# Designing a minibinder for MsrB

The target is peptide methionine sulfoxide reductase MsrB, an enzyme that repairs oxidized methionine. The site is made mostly of loops and strands, with aromatic, polar and charged side chains.

Target sequence: MSEKAKTLEEWQQQLTPDQFYVCRLKGTEHPFSGKYYKVPDVAGIYHCVCCGAELFETSTQFEAGCGWPSFYQPIKANAVEEHEDNSHNMHRVEVVCAQCKAHLGHVFPDGPPPTGLRYCINSIAINFQEK

Starting binder, 72 residues: DREKIVDEIIEYFFGSGIFASFRKKAKKYLMSYSDEELEKLRDKYEENKKNGEKPSKEDYDEHKDLYYPFSP

Modelled complex:
């Protein structure tokens, strides 16, 4: 089925207020507020809460101890887009869903092998599906 | 002594499991506080710990500079 871009109003009607704030208005959930900051006991895939696209999987998840789900790479290279973000007097790299452009979080060069990257993702922006 | 207070505050907000570069920057941020500021902060959160309370959303919002550079 073809993916049509939804308006901001259509997203607001579909999403909970917190999902909308984070995914569409680029908000940030506070530490430890979501479900996924610990690696689950079972294998699975994290999907975009907005459009259902596959984004991350548990095999690349690690516990950073910072209160947000963390991954060292996306499930595949084109699952996300990365954009420079100079807001808040910081230089960071925003991570968005490649399919629907939902704000997911940021990626940092302070992660573990093999990539050295930490994709720091808002729990509210993803849904877990056990394999 | 100051370092111990700082470590206790970090542990209150994030537990003992945060990774080293995060801990280092959070510690640097808190070490910029005066002794009086650190003691007030510790005393506030020790009361919360005694009551079994974890940090509230408002507590995280008040101290966002502690973690915001690393946040999603």
């Amino acid at each position: 089925m073809s993916e049509k871009a939804k308006t901001l109003e259509e997203w607001q009607q579909q999403l909970t207020p917190d999902q909308f704030y984070v995914c569409r208005l680029k908000g940030t959930e506070h530490p430890f507020s979501g479900k996924y900051y610990k690696v689950p006991d079972v294998a699975g895939i994290y999907h975009c809460v907005c459009c259902g696209a596959e984004l991350f999987e548990t095999s690349t998840q690690f516990e950073a101890g910072c209160g947000w789900p963390s991954f060292y790479q996306p499930i595949k290279a084109n699952a996300v887009e990365e954009h420079e973000d100079n807001s808040h007097n910081m230089h960071r790299v925003e991570v968005v869903c490649a399919q629907c452009k939902a704000h997911l979080g940021h990626v940092f060069p302070d992660g573990p092998p093999p990539t050295g990257l930490r994709y720091c993702i808002n729990s509210i922006a993803i849904n877990f599906q056990e394999k | 002594d100051r370092e111990k207070i700082v470590d206790e505050i970090i542990e209150y907000f994030f537990g003992s499991g945060i990774f080293a570069s995060f801990r280092k920057k959070a510690k640097k941020y808190l070490m910029s506080y005066s002794d009086e500021e650190l003691e007030k902060l510790r005393d506030k959160y020790e009361e919360n710990k005694k009551n079994g309370e974890k940090p509230s959303k408002e507590d995280y919002d008040e101290h966002k500079d502690l973690y915001y550079p690393f946040s999603p």

All structures and outcomes here are a model's predictions, plausible but untested. Each trial modifies the best design so far and is compared with it.

## Trial 1: S21A

Q: Binder S21 sits in helix 2, with no reliable contacts because the starting pose is uncertain. Up, down or flat: predicted binding after S21A?

A: Flat. The pose stays uncertain without the hydroxyl, and serine remains.

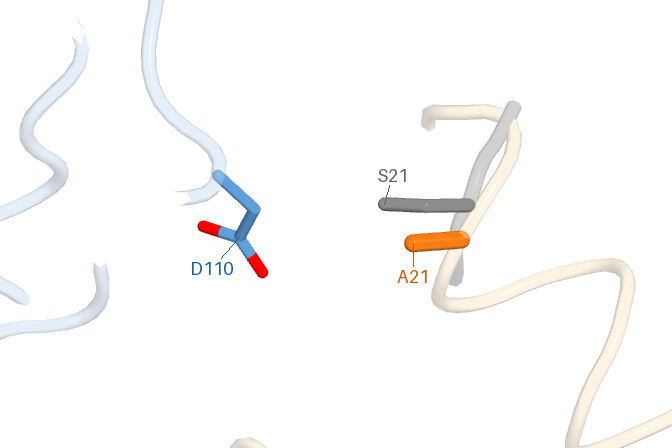
S21A near target D110, with the old side chain gray, the new one orange and target residues blue. Throughout, dashed lines are the polar contacts of just the one model drawn; the text goes by what most predictions agree on, which may be fewer bonds.

## Trial 2: F22V

Q: Neighboring binder F22 also lacks reliable contacts. Is F22V worth pursuing for binding?

A: Yes, it is predicted to bind better, and is kept. A credible pose emerges, with valine against target R118. The smaller side chain may let helix 2 settle closer.

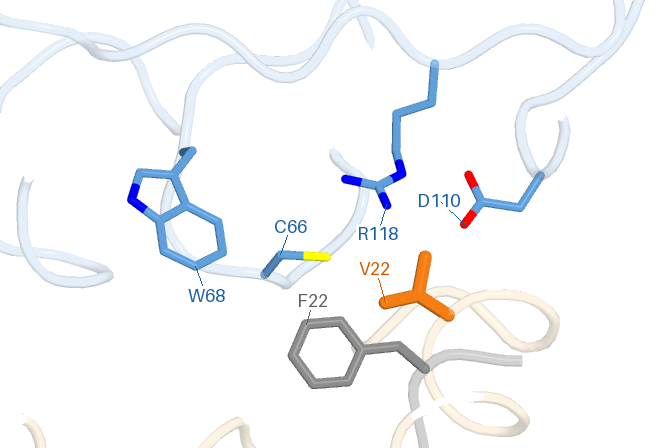
F22V with target C66, W68, D110 and R118.

## Trial 3: F19W

Q: Binder loop residue F19 touches target F62, A64, G111 and P112, and forms a backbone hydrogen bond with A64. Does F19W compromise binding?

A: No, predicted binding is intact, but no better, so phenylalanine stays. Tryptophan loses target G111 while packing on E63 and hydrogen-bonding to its backbone, apparently an even trade.

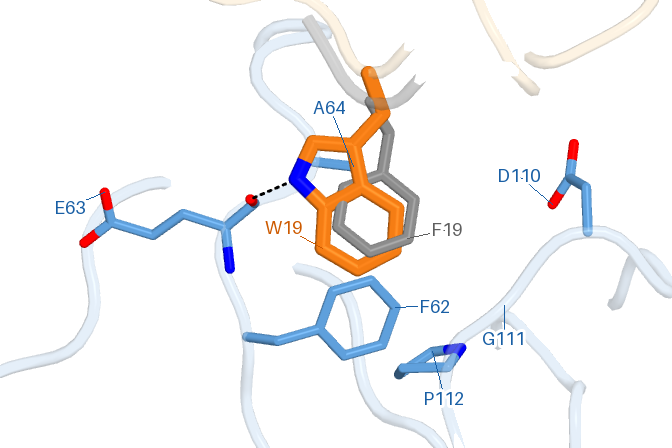
F19W with target F62, E63, A64, G111 and P112.

## Trial 4: S71W

Q: Binder S71, in the terminal loop, rests against target W68. What consequence does S71W have for binding?

A: Modelled binding weakens, and serine stays. The pose becomes uncertain, perhaps because the large ring lacks room.

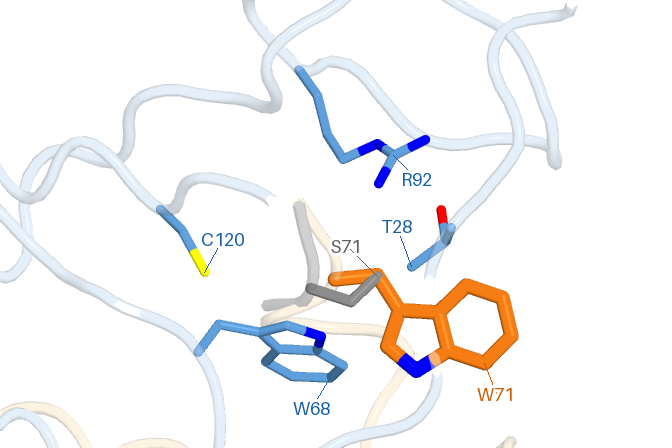
S71W with target T28, W68, R92 and C120.

## Trial 5: F14V+Y67V+Y68T+P72L

Q: Binder F14 in helix 1 touches target P31, F32 and C66. In helix 5, binder Y67 meets target P31 and W68, while binder Y68 meets H88, M90 and R92. Terminal P72 touches target T28, W68, C120, I121 and N122. Is this variant predicted to bind more strongly?

A: No, it appears to bind far more weakly, and is dropped. No dependable pose remains. Losing three aromatic rings probably strips away packing, though no substitution can be blamed individually.

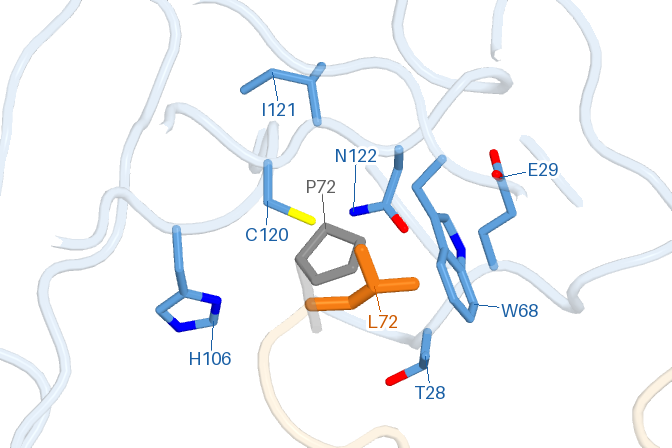
P72L with target T28, W68, C120, I121 and N122.

## Trial 6: F14Y

Q: Binder F14 lies against target P31, F32 and C66. Up, down or flat: predicted binding after F14Y alone?

A: Down, so phenylalanine stays. One added hydroxyl leaves the pose uncertain, suggesting that this nonpolar patch accommodates it poorly.

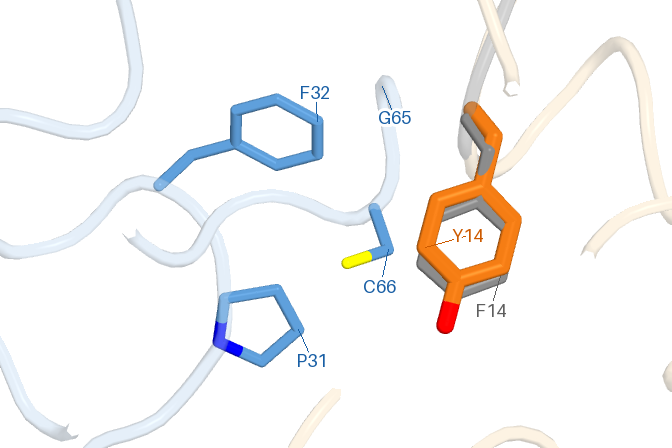
F14Y with target P31, F32, G65 and C66.

## Trial 7: K57R

Q: Binder K57 in helix 4 only grazes target H30. Is K57R worth pursuing?

A: Not for binding, which is predicted to be unchanged, so lysine stays. Arginine packs more fully on target H30, but that contact seems to matter little.

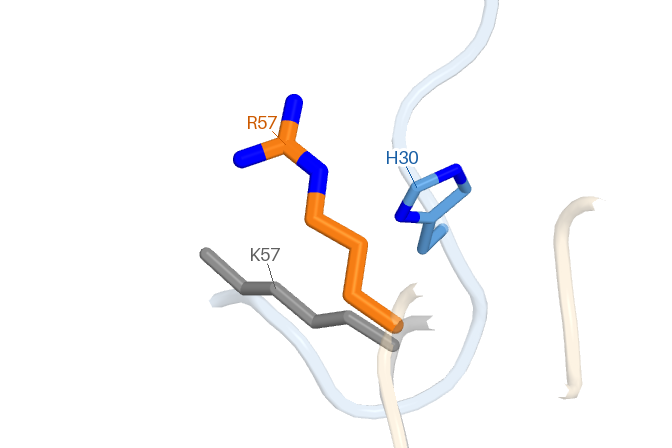
K57R beside target H30.

## Trial 8: Y60R

Q: Binder Y60, also in helix 4, leans on target P31. Does Y60R compromise binding?

A: Yes, predicted binding is compromised, and tyrosine stays. The model finds no reliable pose. Aromatic rings pack well against proline, and a flexible, charged chain is probably a poor substitute.

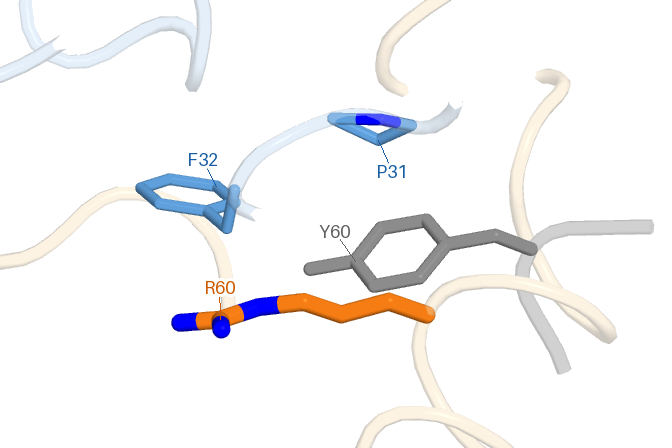
Y60R with target P31 and F32.

## Trial 9: F19M

Q: Binder F19 contacts target F62, A64, G111 and P112. What consequence does F19M have for binding?

A: Computed binding becomes stronger, and M19 is carried forward. Methionine keeps target F62 and A64, including the backbone hydrogen bond, but loses G111 and P112. The contacts do not explain the gain, though a flexible chain may fit better than either ring.

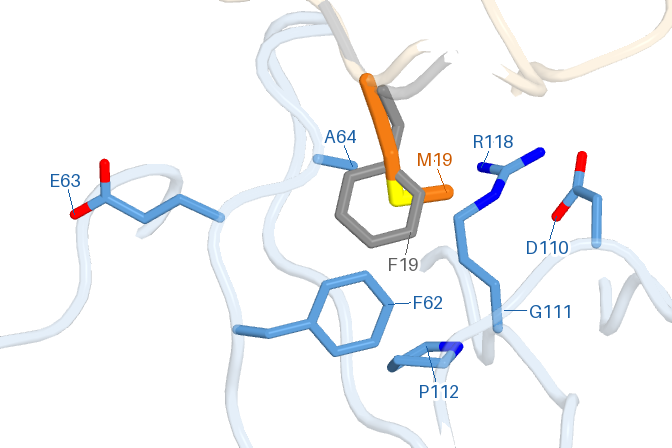
F19M with target F62, A64, G111 and P112.

## Trial 10: K25R

Q: Binder K25 in helix 2 forms a salt bridge with target D110, close to the positive R118. Is K25R predicted to bind more strongly?

A: No, it appears comparable, and lysine stays. Arginine adds packing on target F108 and D110, but keeps both the salt bridge and the like-charged neighbor. Either positive residue seems to serve.

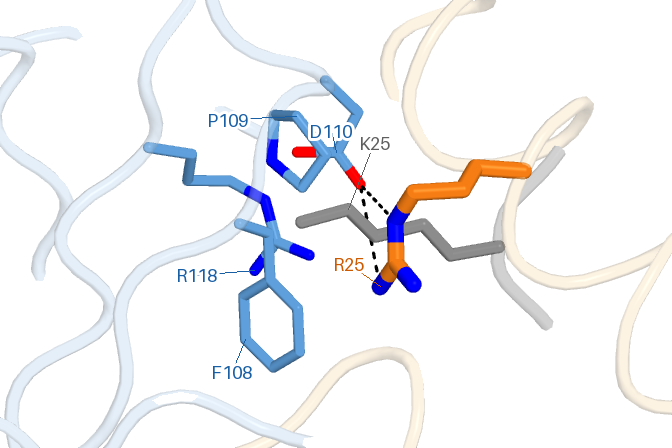
K25R with target F108, D110 and R118, the old binder laid onto the new pose.

## Trial 11: S71W

Q: In the design carrying M19, binder S71 touches target W68, and its backbone hydrogen-bonds to R92. Up, down or flat: predicted binding after S71W here?

A: Down again, so serine stays. Tryptophan keeps those contacts and reaches target T28. However, binder K57 and Y60 lose target H30, and binder Y68 loses its backbone bond to target R92. The bulk probably displaces other parts of the interface.

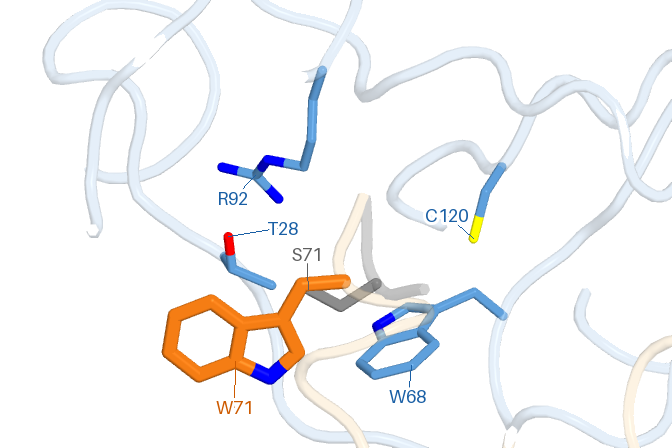
S71W with target T28, W68, R92 and C120.

## Trial 12: K57L

Q: Binder K57 now packs against target H30. Is K57L worth pursuing?

A: Not for binding, as the prediction is about the same, and lysine stays. Leucine also reaches target H30, so charge here appears dispensable.

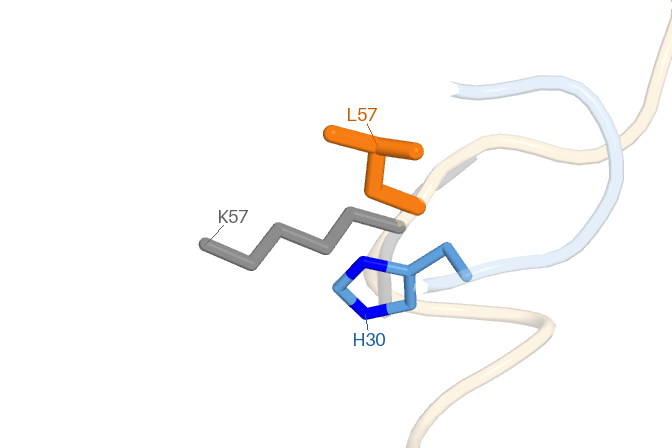
K57L beside target H30.

## Trial 13: F13Y+K57P+Y67D+P69R

Q: Binder F13 in helix 1 brushes target F32, and binder K57 touches target H30. Binder Y67 covers target P31 and W68, and loop residue P69 meets target M90. Do these substitutions compromise binding?

A: Yes, severely in the model, and none is kept. No trustworthy pose survives. Charges against nonpolar surfaces and a proline within a helix are plausible causes that this trial cannot separate.

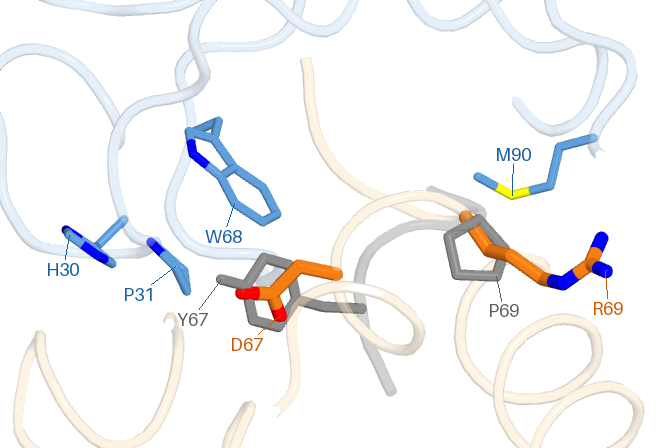
Y67D+P69R with target H30, P31, W68 and M90.

## Trial 14: F70I

Q: Binder loop residue F70 packs against target C66 and W68, and its backbone hydrogen-bonds to R118. What consequence does F70I have for binding?

A: Predicted binding becomes far stronger, and I70 is kept. Isoleucine gives up target C66 but retains the other contacts. Binder M19, S21 and Y29 gain target G111, D110 and M90, respectively. The compact side chain may let the whole binder seat better.

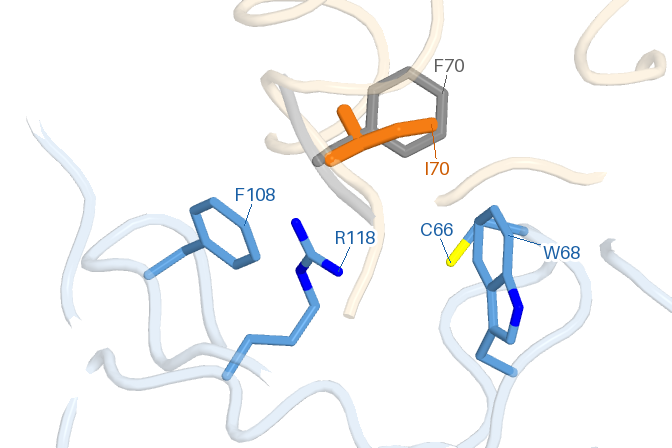
F70I with target C66, W68, F108 and R118.

## Trial 15: I18M+S21A+Y29H+K54R

Q: Binder loop residue I18 touches target C66. In helix 2, binder S21 hydrogen-bonds to the backbone of target D110, and binder Y29 meets target M90. Binder K54, in a loop, has no lasting contact. Is this variant predicted to bind more strongly?

A: Yes, it appears so, and all four are kept. M18 still touches target C66, and A21 packs on target D110 without the hydrogen bond. H29 only skims target M90, while R54 stays free. Binder F14 gains packing on target P31, C66 and W68, which may explain the improvement, but no single substitution can take credit.

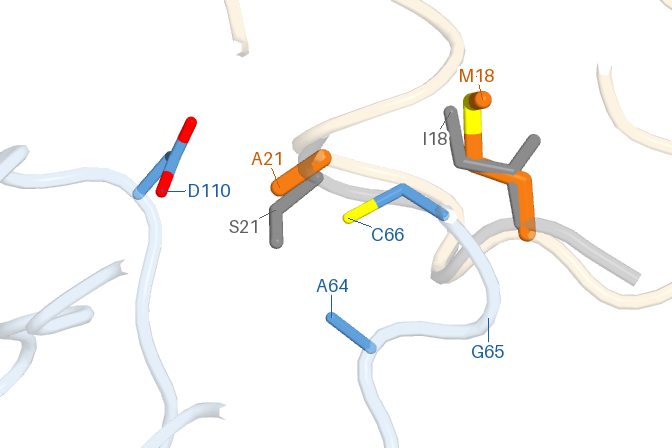
I18M+S21A with target A64, G65, C66 and D110.

## Trial 16: Y60D

Q: Binder Y60 rests on target H30 and P31. Up, down or flat: predicted binding after Y60D?

A: Far down, and tyrosine stays. As with arginine, the pose becomes unreliable. Both charges fare poorly, suggesting that the ring's packing is what matters.

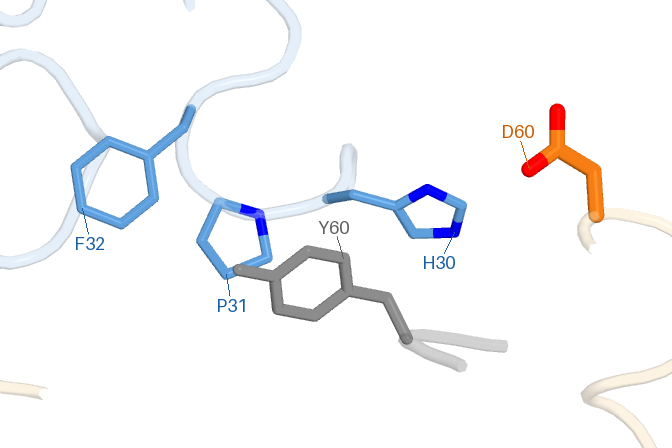
Y60D with target H30, P31 and F32, the variant laid onto the earlier design's pose.

## Trial 17: D61L

Q: Binder D61 in helix 4 hydrogen-bonds to target H30. Is D61L worth pursuing?

A: No, it is predicted to bind worse, so aspartate stays. Leucine cannot make that bond and finds no stable contact. Binder F14 also loses its packing, so the bond may help position the binder.

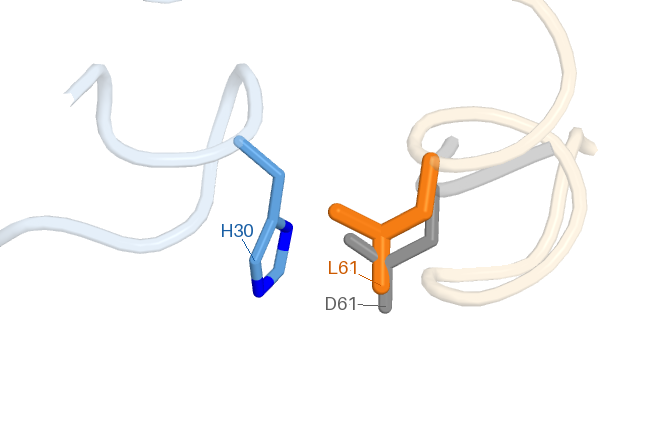
D61L beside target H30.

## Trial 18: A21F+Y68R+P69I+P72G

Q: Binder A21 touches target D110, and binder P69 touches target M90. Binder Y68 hydrogen-bonds to target S87, H88 and R92, while P72 nestles among target T28, W68, C120, I121 and N122. Do these substitutions compromise binding?

A: Yes, predicted binding falls sharply, and all are dropped. F21 and I69 keep their partners, but R68 loses tyrosine's side-chain hydrogen bonds. G72 loses proline's packing and instead bonds through its backbone to target H103 and H106. These losses probably contribute, though none is tested alone.

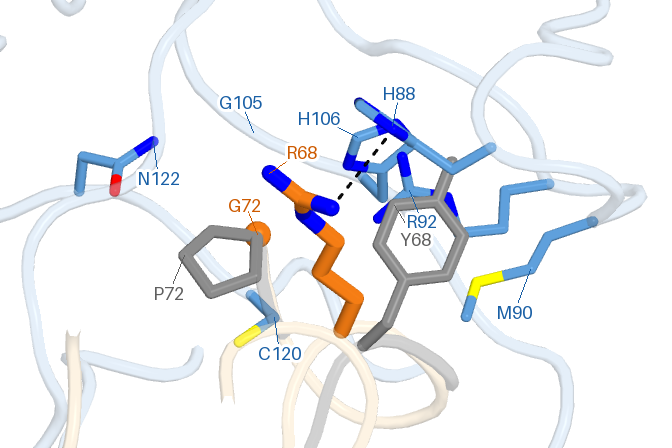
Y68R+P72G with target H88, M90, R92, H106, C120 and N122.

## What MsrB wants from a binder

The best design overall comes from trial 15 and carries I18M+F19M+S21A+F22V+Y29H+K54R+F70I. It has a confidently modelled interface and is predicted to bind far better than the start.

Final sequence: DREKIVDEIIEYFFGSGMMAAVRKKAKKHLMSYSDEELEKLRDKYEENKKNGERPSKEDYDEHKDLYYPISP

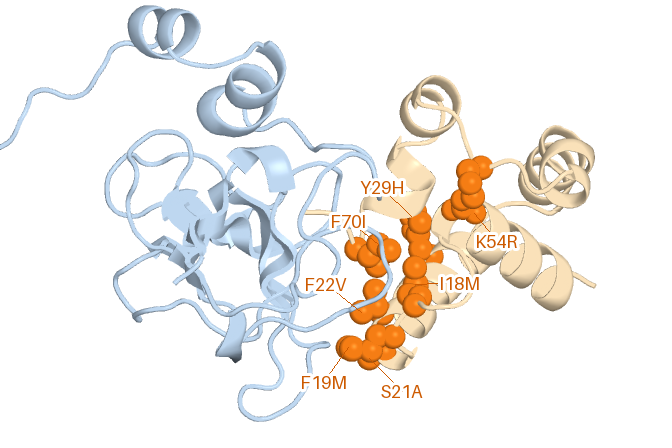
The final complex, with the target pale blue, the binder pale orange and side chains that differ from the start as orange spheres.

The predictions favor moderately sized nonpolar side chains at three binder positions: M19 against target F62 and A64, V22 against target R118, and I70 against target W68. Each outperforms phenylalanine. They also favor keeping binder F14 and Y60 as rings on target P31, a hydrogen-bonding D61 facing target H30, and a small residue at binder position 71.

Binder Y67, Y68, P69 and P72 make much of the remaining interface and look worth preserving, although they change only in groups. Binder position 25 accepts lysine or arginine opposite target D110, and position 57 tolerates lysine, arginine or leucine.

In the binder, the predictions argue against a hydroxyl on the ring at 14, charge at 60, leucine at 61 and tryptophan at 71.